# Shaping an antibody Fv against the strands of YabP

A single phenylalanine stands out among the many acidic and polar side chains of this site on YabP, a sporulation protein from Carboxydocella. The site consists mostly of β-strands, with a few loop residues alongside.

The target sequence, possibly just one domain of the protein, was: MESKKTVTGQRLEVLNREEVIITGVEHVDSFDEQVISLKTNLGNLILKGEGLNITQLNMEEGKLVVQGYLYSLTYAETKGGKSKGIFDKLLK

The starting Fv was: VH: QVQLQESGPGLVAPSQSLSITCTVSGFSLTKYLVNWVRQPPGKGLEWLGMIITEELANYNSALKSRLSISKDNSKSQVFLKMNSLHTDDTARYYCARDINGYLDYWGQGTTLTVSS VL: DIVLTQSPASLSASVGETVTITCRASGNIRGRLAWYQQKQGKSPQLLVYSASNLADGVPSRFSGSGSGTQYSLKINSLQPEDFGSYYCQHYFSLSWTFGGGTKLEIK

This is the structural model for those sequences.
């Protein structure tokens, strides 16, 4: 029987809606207490919540830890050429 | 061995600016975050802020308009700048390593005196 | 901003006694609370994180507890090296704060 490693790329862990652990993070685009916007190896990722803060960032592993209270976690699709500066705000 | 060392001017006149450097060793600034904390003589600890990326920092909301925190990952250095100094800014200034929101290693601190 | 209120501001106790220090937050910090010890003339040292987890190398006579807005640090069977100042700190939201401190003195 062949044993094979199957985990590469990105993992998301949501712990009690109070801690989010994300791998595959390439860039933190912006953040405040309510919205965090990320580029990841699997697309843009938007976190919405209350009291959000980044408490760990390891760019060698692409690992990010966010603490606070999570409302939603959404992969954001972006259309080419259009202005998407308000995209995050529409995802209320 | 994890170490943090603060280095600053010691004495500065009111209305001038402060610049303090934190040099770290035993860990990489690309893996761990660093915070700044100060302690006025005979008083308690006051969190000043933290550097997240070379572009992003969080600040104490009451001091945000006067603070700037930056880092140079390749030099293992974190910088604290504070404008418009008052005598109330007299304190010992610490840098500390952040592990998931709490501070596990602290420097020895450097004293800033703001006096004419 | 969330304000942390520590009590008492100072406390006298003898070696061997058990003491409890409290930290009250002005809003729910969801267990994002740490405790630090600072001995005279030294830098602070981490004792407890996430309200109840002991940092590496911290003696088991220290324990943290609490949730929501109410937190405490208990020191069982005080030792001579335990005298000094104690601070709570929250790390909820973008602006973190410390409590005002508790000075623990030998009686």
């Amino acid at each position: 029987m062949e044993s094979k490693k199957t985990v590469t790329g990105q993992r998301l862990e949501v712990l009690n809606r109070e801690e989010v652990i994300i791998t595959g993070v390439e860039h933190v685009d912006s953040f405040d207490e309510q919205v965090i916007s990320l580029k990841t190896n699997l697309g843009n990722l938007i976190l919405k919540g209350e009291g959000l803060n980044i408490t760990q960032l390891n760019m060698e592993e692409g690992k990010l830890v966010v603490q606070g209270y999570l409302y939603s976690l959404t992969y954001a699709e972006t259309k080419g050429g259009k202005s998407k500066g308000i995209f995050d705000k529409l995802l209320k | 061995q994890v170490q943090l060392q603060e280095s600053g001017p010691g004495l500065v006149a009111p209305s001038q600016s402060l610049s303090i450097t934190c040099t770290v060793s035993g860990f990489s600034l690309t893996k761990y975050l660093v915070n700044w904390v100060r302690q006025p003589p005979g008083k308690g600890l006051e969190w000043l802020g933290m550097i997240i990326t070379e572009e992003l920092a969080n600040y104490n909301s009451a001091l945000k308009s006067r603070l700037s925190i930056s880092k140079d990952n390749s030099k293992s250095q974190v910088f604290l700048k504070m404008n418009s100094l008052h005598t109330d800014d007299t304190a010992r200034y610490y840098c500390a390593r952040d592990i998931n929101g709490y501070l596990d290693y602290w420097g020895q601190g450097t004293t800033l005196t703001v006096s004419s | 901003d969330i304000v942390l209120t520590q009590s008492p501001a100072s406390l006298s106790a003898s070696v061997g006694e058990t003491v409890t220090i409290t930290c009250r937050a002005s809003g729910n910090i969801r267990g994002r609370l740490a405790w630090y010890q600072q001995k005279q003339g030294k830098s602070p040292q981490l004792l407890v994180y996430s309200a109840s987890n002991l940092a590496d190398g911290v003696p088991s006579r220290f324990s943290g507890s609490g949730s929501g807005t109410q937190y405490s640090l208990k020191i069982n069977s005080l030792q001579p090296e335990d005298f000094g100042s104690y601070y709570c700190q929250h790390y909820f939201s973008l602006s973190w704060t410390f409590g005002g401190g508790t000075k623990l003195e030998i009686k």

Every structure here, and every gain, loss or tie, was estimated by computation rather than measured. Fv residues carry HC or LC and are numbered sequentially along each chain, not by an antibody scheme; all other residues belong to the target. Each variant was built on and compared with the reference, meaning the best design up to that point.

## CDR-L3 and the surrounding contacts

The first variant combined HC Ser28His, HC Leu33Ile, HC Asn58Tyr and LC Ser93Gln. HC Ser28 had grazed Glu60, HC Leu33 had rested on Thr55 and Gln56, and HC Asn58 had touched Phe31 while hydrogen-bonding to Asn53. LC Ser93 had lain against Glu33 and Gly51, with a backbone hydrogen bond to Asn53. The variant was predicted to bind more weakly and was dropped. It could not be placed reliably on the target, so no single swap could be blamed.

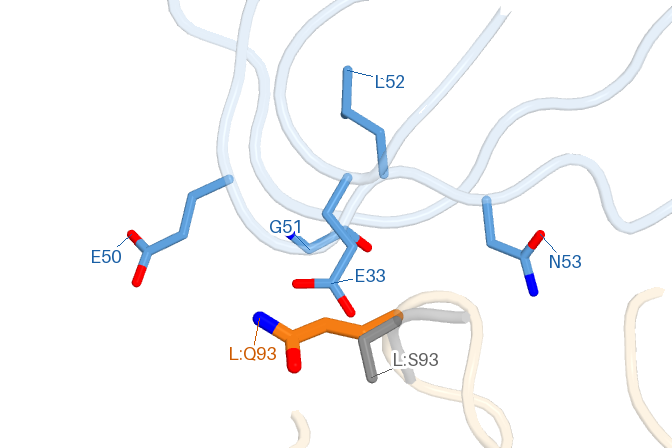
LC Ser93Gln is overlaid on the earlier pose near target Glu33, Gly51 and Asn53, with the old side chain gray, the new one orange and the target blue. Throughout, dashed lines are the polar contacts of just the one model drawn; only those that persist from model to model count as bonds in the text.

LC Phe92Trp changed a ring that had sat against Gly51. The modelled interaction got much stronger, and this became the reference. The indole lay on Glu18 and Gln67, and its broader face probably covered more of the surface. Elsewhere, HC Ser28 gained a hydrogen bond to Glu60 and HC Asn100 one to Gln56, although HC Lys31 lost its salt bridge to Glu60.

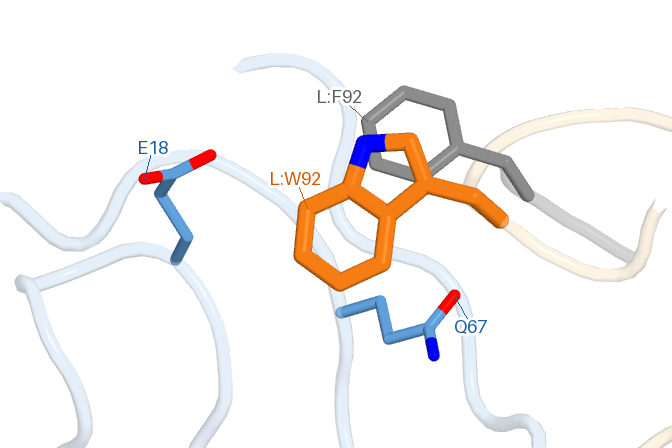
LC Phe92Trp is shown beside target Glu18 and Gln67, with the old binder laid onto the new pose.

Next, HC Ile99Phe was paired with LC Ser93Gly. The isoleucine had made no lasting contact, and the serine now had a backbone hydrogen bond to Gln67. The pair came out behind in the prediction. HC Phe99 reached Gln56 and LC Gly93 bonded to Asn53, but the Fv shifted, losing the bond from HC Ser28 to Glu60 and a salt bridge from LC Arg32 to Glu19. That rearrangement may have cost more than it returned.

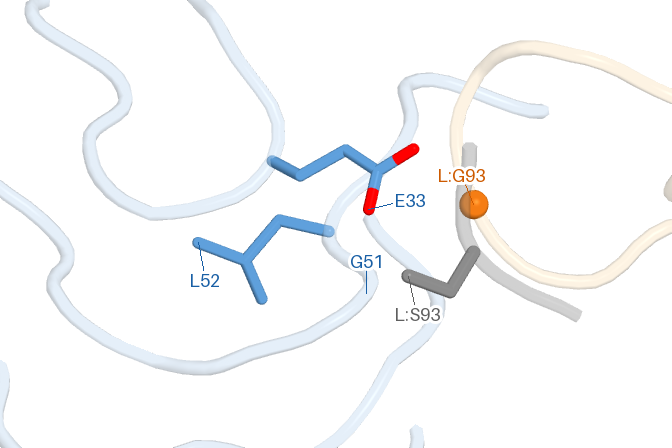
LC Ser93Gly is shown near target Glu33, Gly51 and Leu52, with the old binder laid onto the new pose.

HC Leu33Asn and LC Arg32Gln replaced a leucine resting on Gln56 and the arginine paired with Glu19. By the score, this variant was far inferior, and it had no trustworthy pose. Losing a nonpolar contact, a positive charge facing an acidic patch, or both could explain that.

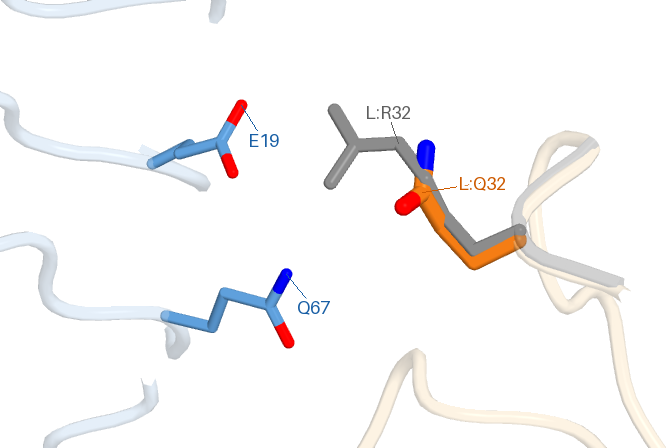
LC Arg32Gln is overlaid on the earlier pose beside target Glu19 and Gln67.

HC Asp98Val altered a residue with no steady hold on the target, and came with LC Leu94Ser, where the leucine had a backbone hydrogen bond to Asn53. Tighter binding was predicted, and both swaps were kept. LC Ser94 hydrogen-bonded to Glu33 and touched Asn53, while HC Val98 only brushed Thr55. A small hydroxyl plausibly suited the acidic loop, though removing a negative charge near an acidic target may also have helped.

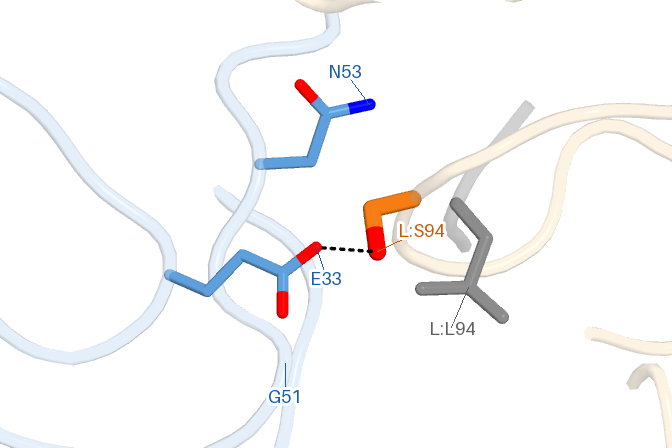
LC Leu94Ser is shown with target Glu33, Gly51 and Asn53.

## CDR-H2 and the stretch from His27 to Phe31

In HC Thr53Asn with LC Trp96Pro, the threonine had leaned on Val28 and the tryptophan on Thr55. This variant came out ahead in the prediction and took over as the reference. HC Asn53 hydrogen-bonded to His27 and the backbone of Val28, a natural job for an amide beside a strand. LC Pro96 made no regular contact, but HC Gly101 gained a main-chain hydrogen bond with Thr55, perhaps using room the indole had vacated. Either swap could have driven the gain.

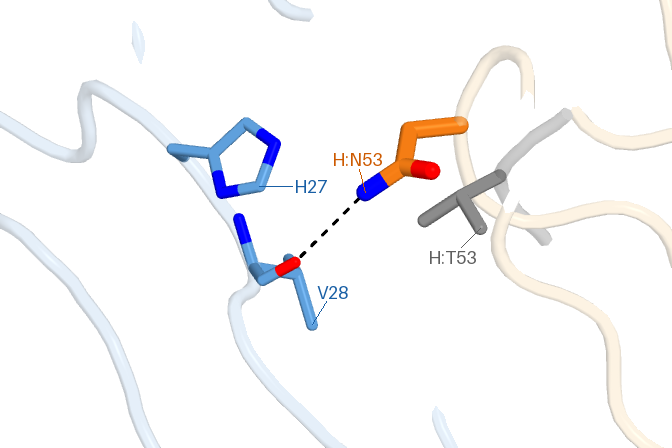
HC Thr53Asn is shown with target His27 and Val28.

HC Lys31Phe and HC Ile52Phe introduced aromatic rings. The lysine had lain along Asn58 and formed a salt bridge with Glu60, while the isoleucine had touched Val28 and Phe31. The modelled interaction became much weaker. HC Phe31 kept the same neighbours without the charge pairing, HC Phe52 met Phe31 and Ile54, and the bond from HC Gly101 to Thr55 disappeared. Lost charge and added bulk were both plausible causes.

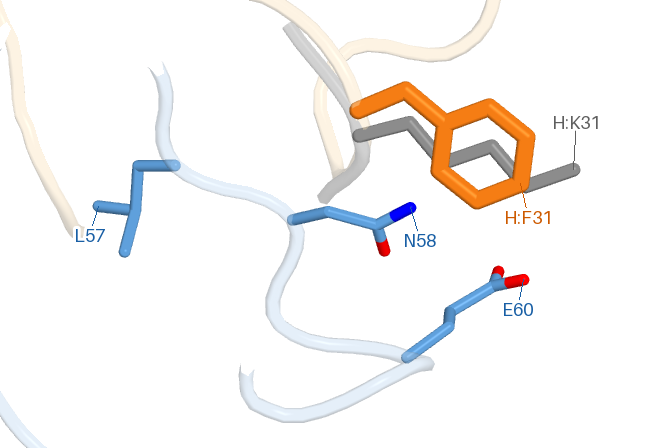
HC Lys31Phe is shown with target Leu57, Asn58 and Glu60.

HC Met50Trp enlarged a residue that had only skimmed Phe31, Asn53 and Ile54. On its own, it left the Fv far behind in the prediction. The indole did reach Phe31, but HC Leu33 lost Gln56 and HC Gly101 lost its bond to Thr55. The rigid ring probably crowded a space that flexible methionine had fitted.

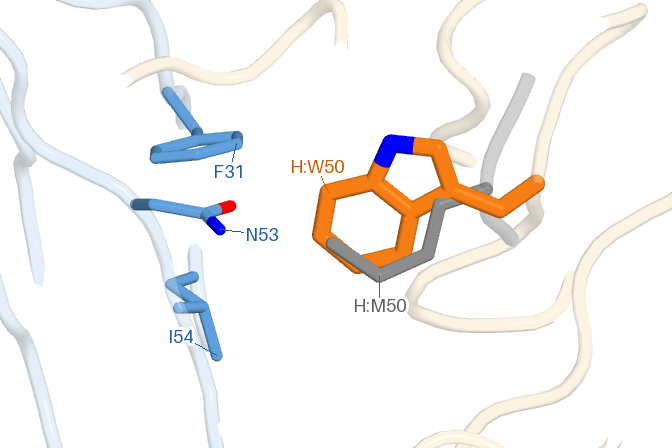
HC Met50Trp is shown with target Phe31, Asn53 and Ile54.

HC Asn53Asp was tried with LC Ser94Leu. The asparagine had bonded to His27 and Val28, and the serine had by now settled against Phe31, with a main-chain bond to Leu52. Much weaker binding was predicted. HC Asp53 held His27 but lost the Val28 backbone, possibly because a carboxylate cannot donate a hydrogen bond as an amide does. The restored LC Leu94 lay against Phe31, Asp32 and Glu33 without the Leu52 bond, and LC Arg32 lost a salt bridge to Glu18.

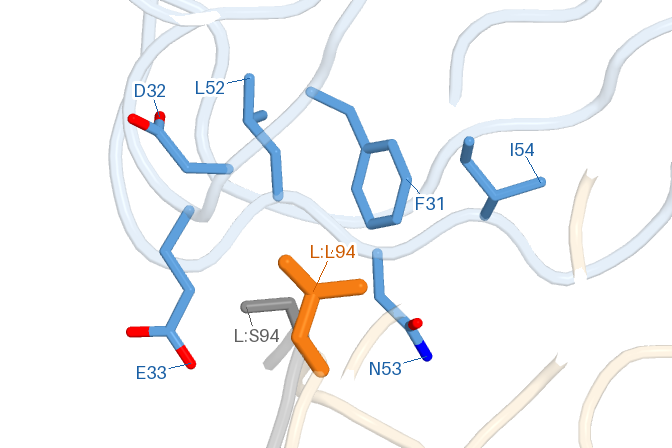
LC Ser94Leu is shown with target Phe31, Asp32, Glu33 and Leu52.

## The central strand and the Glu60 loop

Another variant carried HC Leu33His, HC Asn53Leu, LC Arg32Met and LC Ser93Thr. HC Leu33 had covered Ile54, Gln56 and Leu57, and HC Asn53 had bonded to His27 and Val28. LC Arg32 had engaged Glu18 and Gln67, and LC Ser93 had met Gly51 and Asn53. The combination was far inferior by the score, with no dependable placement. It put a polar ring on a largely nonpolar patch and removed polar anchors elsewhere, but their separate costs remained unknown.

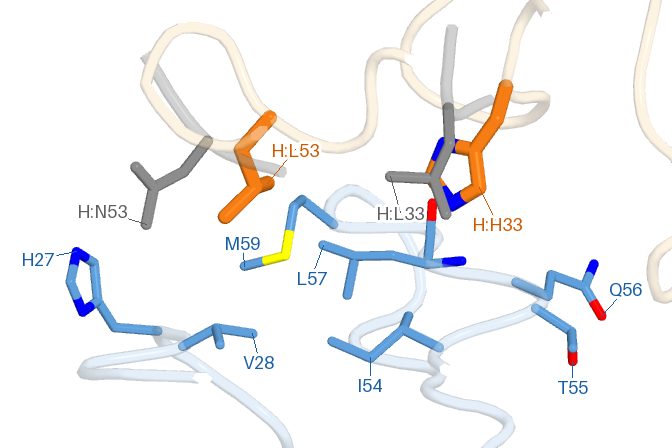
HC Leu33His and HC Asn53Leu are shown with target His27, Val28, Ile54, Gln56 and Leu57.

HC Ile99Phe and LC Ser93Gly then returned, alongside HC Asn100Lys and LC Tyr91Val. HC Ile99 had still lacked a steady contact, and HC Asn100 had hydrogen-bonded to Gln56. LC Tyr91 and LC Ser93 had each made a backbone bond to Asn53, with the serine also touching Gly51. The modelled interaction got stronger, so all four entered the reference.

LC Gly93 formed a main-chain bond with Gly51, and LC Val91 kept the bond to Asn53. HC Phe99 stayed clear of the target, and HC Lys100 just grazed Thr55 and Gln67. The bond from HC Gly101 to Thr55 and the salt bridge from LC Arg32 to Glu18 were lost, so the contacts explained the gain only partly. Since two of these swaps had fared poorly earlier, their effect apparently depended on context.

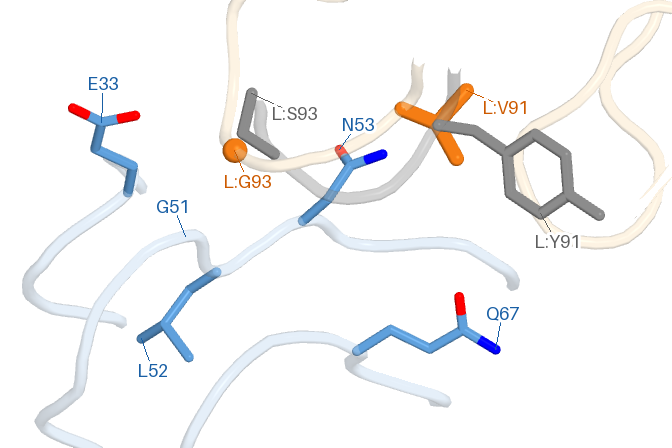
LC Ser93Gly and LC Tyr91Val are shown with target Gly51, Asn53 and Gln67.

HC Thr30Ser trimmed a residue that had a main-chain bond with Met59 and both touched and hydrogen-bonded to Glu60. Predicted binding was essentially unchanged, and the reference stayed. Serine kept both hydrogen bonds, suggesting that the methyl group contributed little.

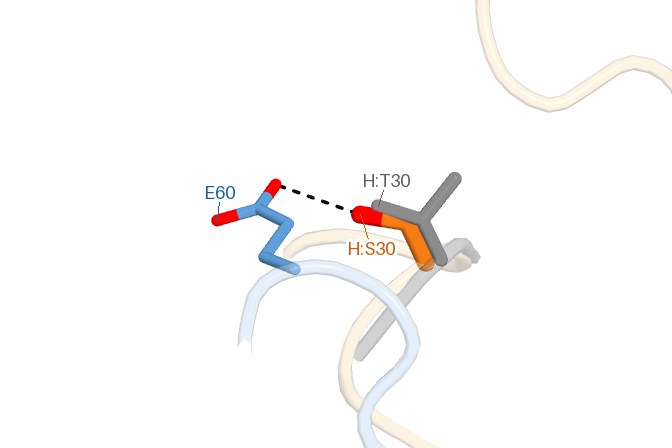
HC Thr30Ser is shown beside target Glu60.

## The two sides of Phe31

HC Thr30Val, HC Leu56Phe, LC Trp92Tyr and LC Ser94Val were made together. The threonine had held Met59 and Glu60, and the leucine had lain on Val28 and Ser30. The tryptophan now spanned Glu50, Gly51 and Gly68, and the serine sat against Phe31, Asp32 and Glu33. This variant was predicted to bind far more weakly. HC Val30 lost the Glu60 bond, LC Tyr92 no longer reached Glu50, and HC Asn53 let go of His27. LC Val94 kept the same neighbours, and the wider reach of HC Phe56, out to Asp29 and Phe31, apparently did not compensate.

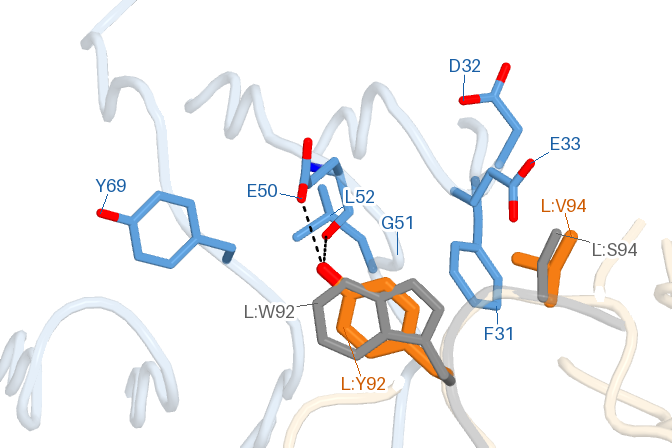
LC Ser94Val and LC Trp92Tyr are shown with target Phe31, Asp32, Glu33, Glu50 and Gly51.

A further variant joined HC Leu56Pro, LC Arg30Met, LC Val91Pro and LC Ser94Tyr. HC Leu56 had touched Val28 and Ser30, while LC Arg30 had paired with Glu18 and rested on Tyr69. LC Val91 had bonded to Asn53, and LC Ser94 had sat by Phe31, Asp32 and Glu33. The result fell far behind in the prediction, and its pose was uncertain. Prolines may have distorted the loops, though the lost charge or the bulky tyrosine could equally have mattered.

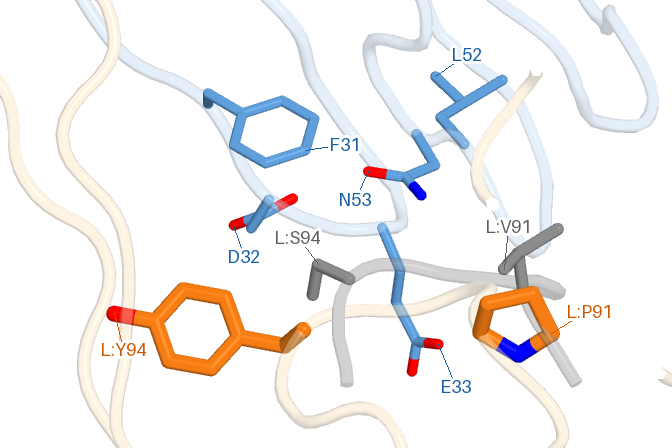
LC Ser94Tyr and LC Val91Pro are shown with target Phe31, Asp32, Glu33 and Asn53.

HC Asn53Gly and HC Leu56Ile changed the amide bonded to His27 and Val28 and the leucine on Val28 and Ser30. The modelled interaction weakened. HC Ile56 kept those neighbours and added Asp29, but HC Gly53 merely brushed Leu57, and HC Leu33 traded Leu57 for Thr55. The missing amide bonds were the likelier cause, although the swaps were not separated.

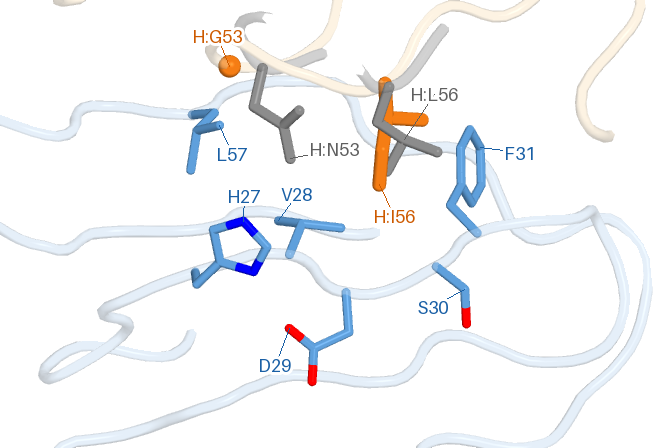
HC Leu56Ile and HC Asn53Gly are shown with target His27, Val28, Asp29, Ser30 and Leu57.

## What the site asks of a binder

The best design carried HC Thr53Asn, Asp98Val, Ile99Phe and Asn100Lys, with LC Tyr91Val, Phe92Trp, Ser93Gly, Leu94Ser and Trp96Pro. It was predicted to bind far more tightly than the start, with a confidently modelled interface.

Its sequence was: VH: QVQLQESGPGLVAPSQSLSITCTVSGFSLTKYLVNWVRQPPGKGLEWLGMIINEELANYNSALKSRLSISKDNSKSQVFLKMNSLHTDDTARYYCARVFKGYLDYWGQGTTLTVSS VL: DIVLTQSPASLSASVGETVTITCRASGNIRGRLAWYQQKQGKSPQLLVYSASNLADGVPSRFSGSGSGTQYSLKINSLQPEDFGSYYCQHVWGSSPTFGGGTKLEIK

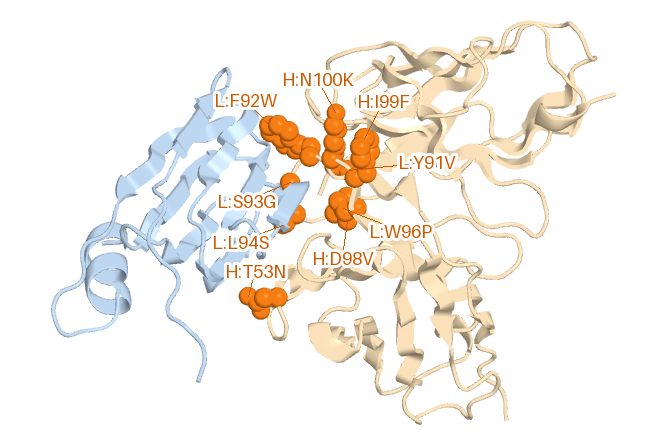
The final complex is shown with the target pale blue, the binder pale orange and the side chains that differ from the start as orange spheres.

The predictions favored a broad indole at LC 92, the only gain traced to a single swap, which ended up over Glu50, Gly51 and Gly68. Around it they favored small residues at LC 91, 93 and 94, with backbone bonds to Asn53 and Gly51. On the heavy chain, they favored an amide at HC 53 for His27 and Val28, and a hydroxyl at HC 30 for Glu60. Aliphatic side chains at HC 33, 52 and 56 covered the strands, and HC Asn58 rested on Phe31. Positive charges at HC 31, LC 30 and LC 32 faced Glu60 and Glu18. Most of these preferences rested on combined swaps and were less certain.

The predictions argued against tryptophan at HC 50 and, more tentatively, against polar residues at HC 33, larger residues at LC 94 and removal of those positive charges. Above all, they favored preserving the surrounding polar contacts over adding bulk against Phe31.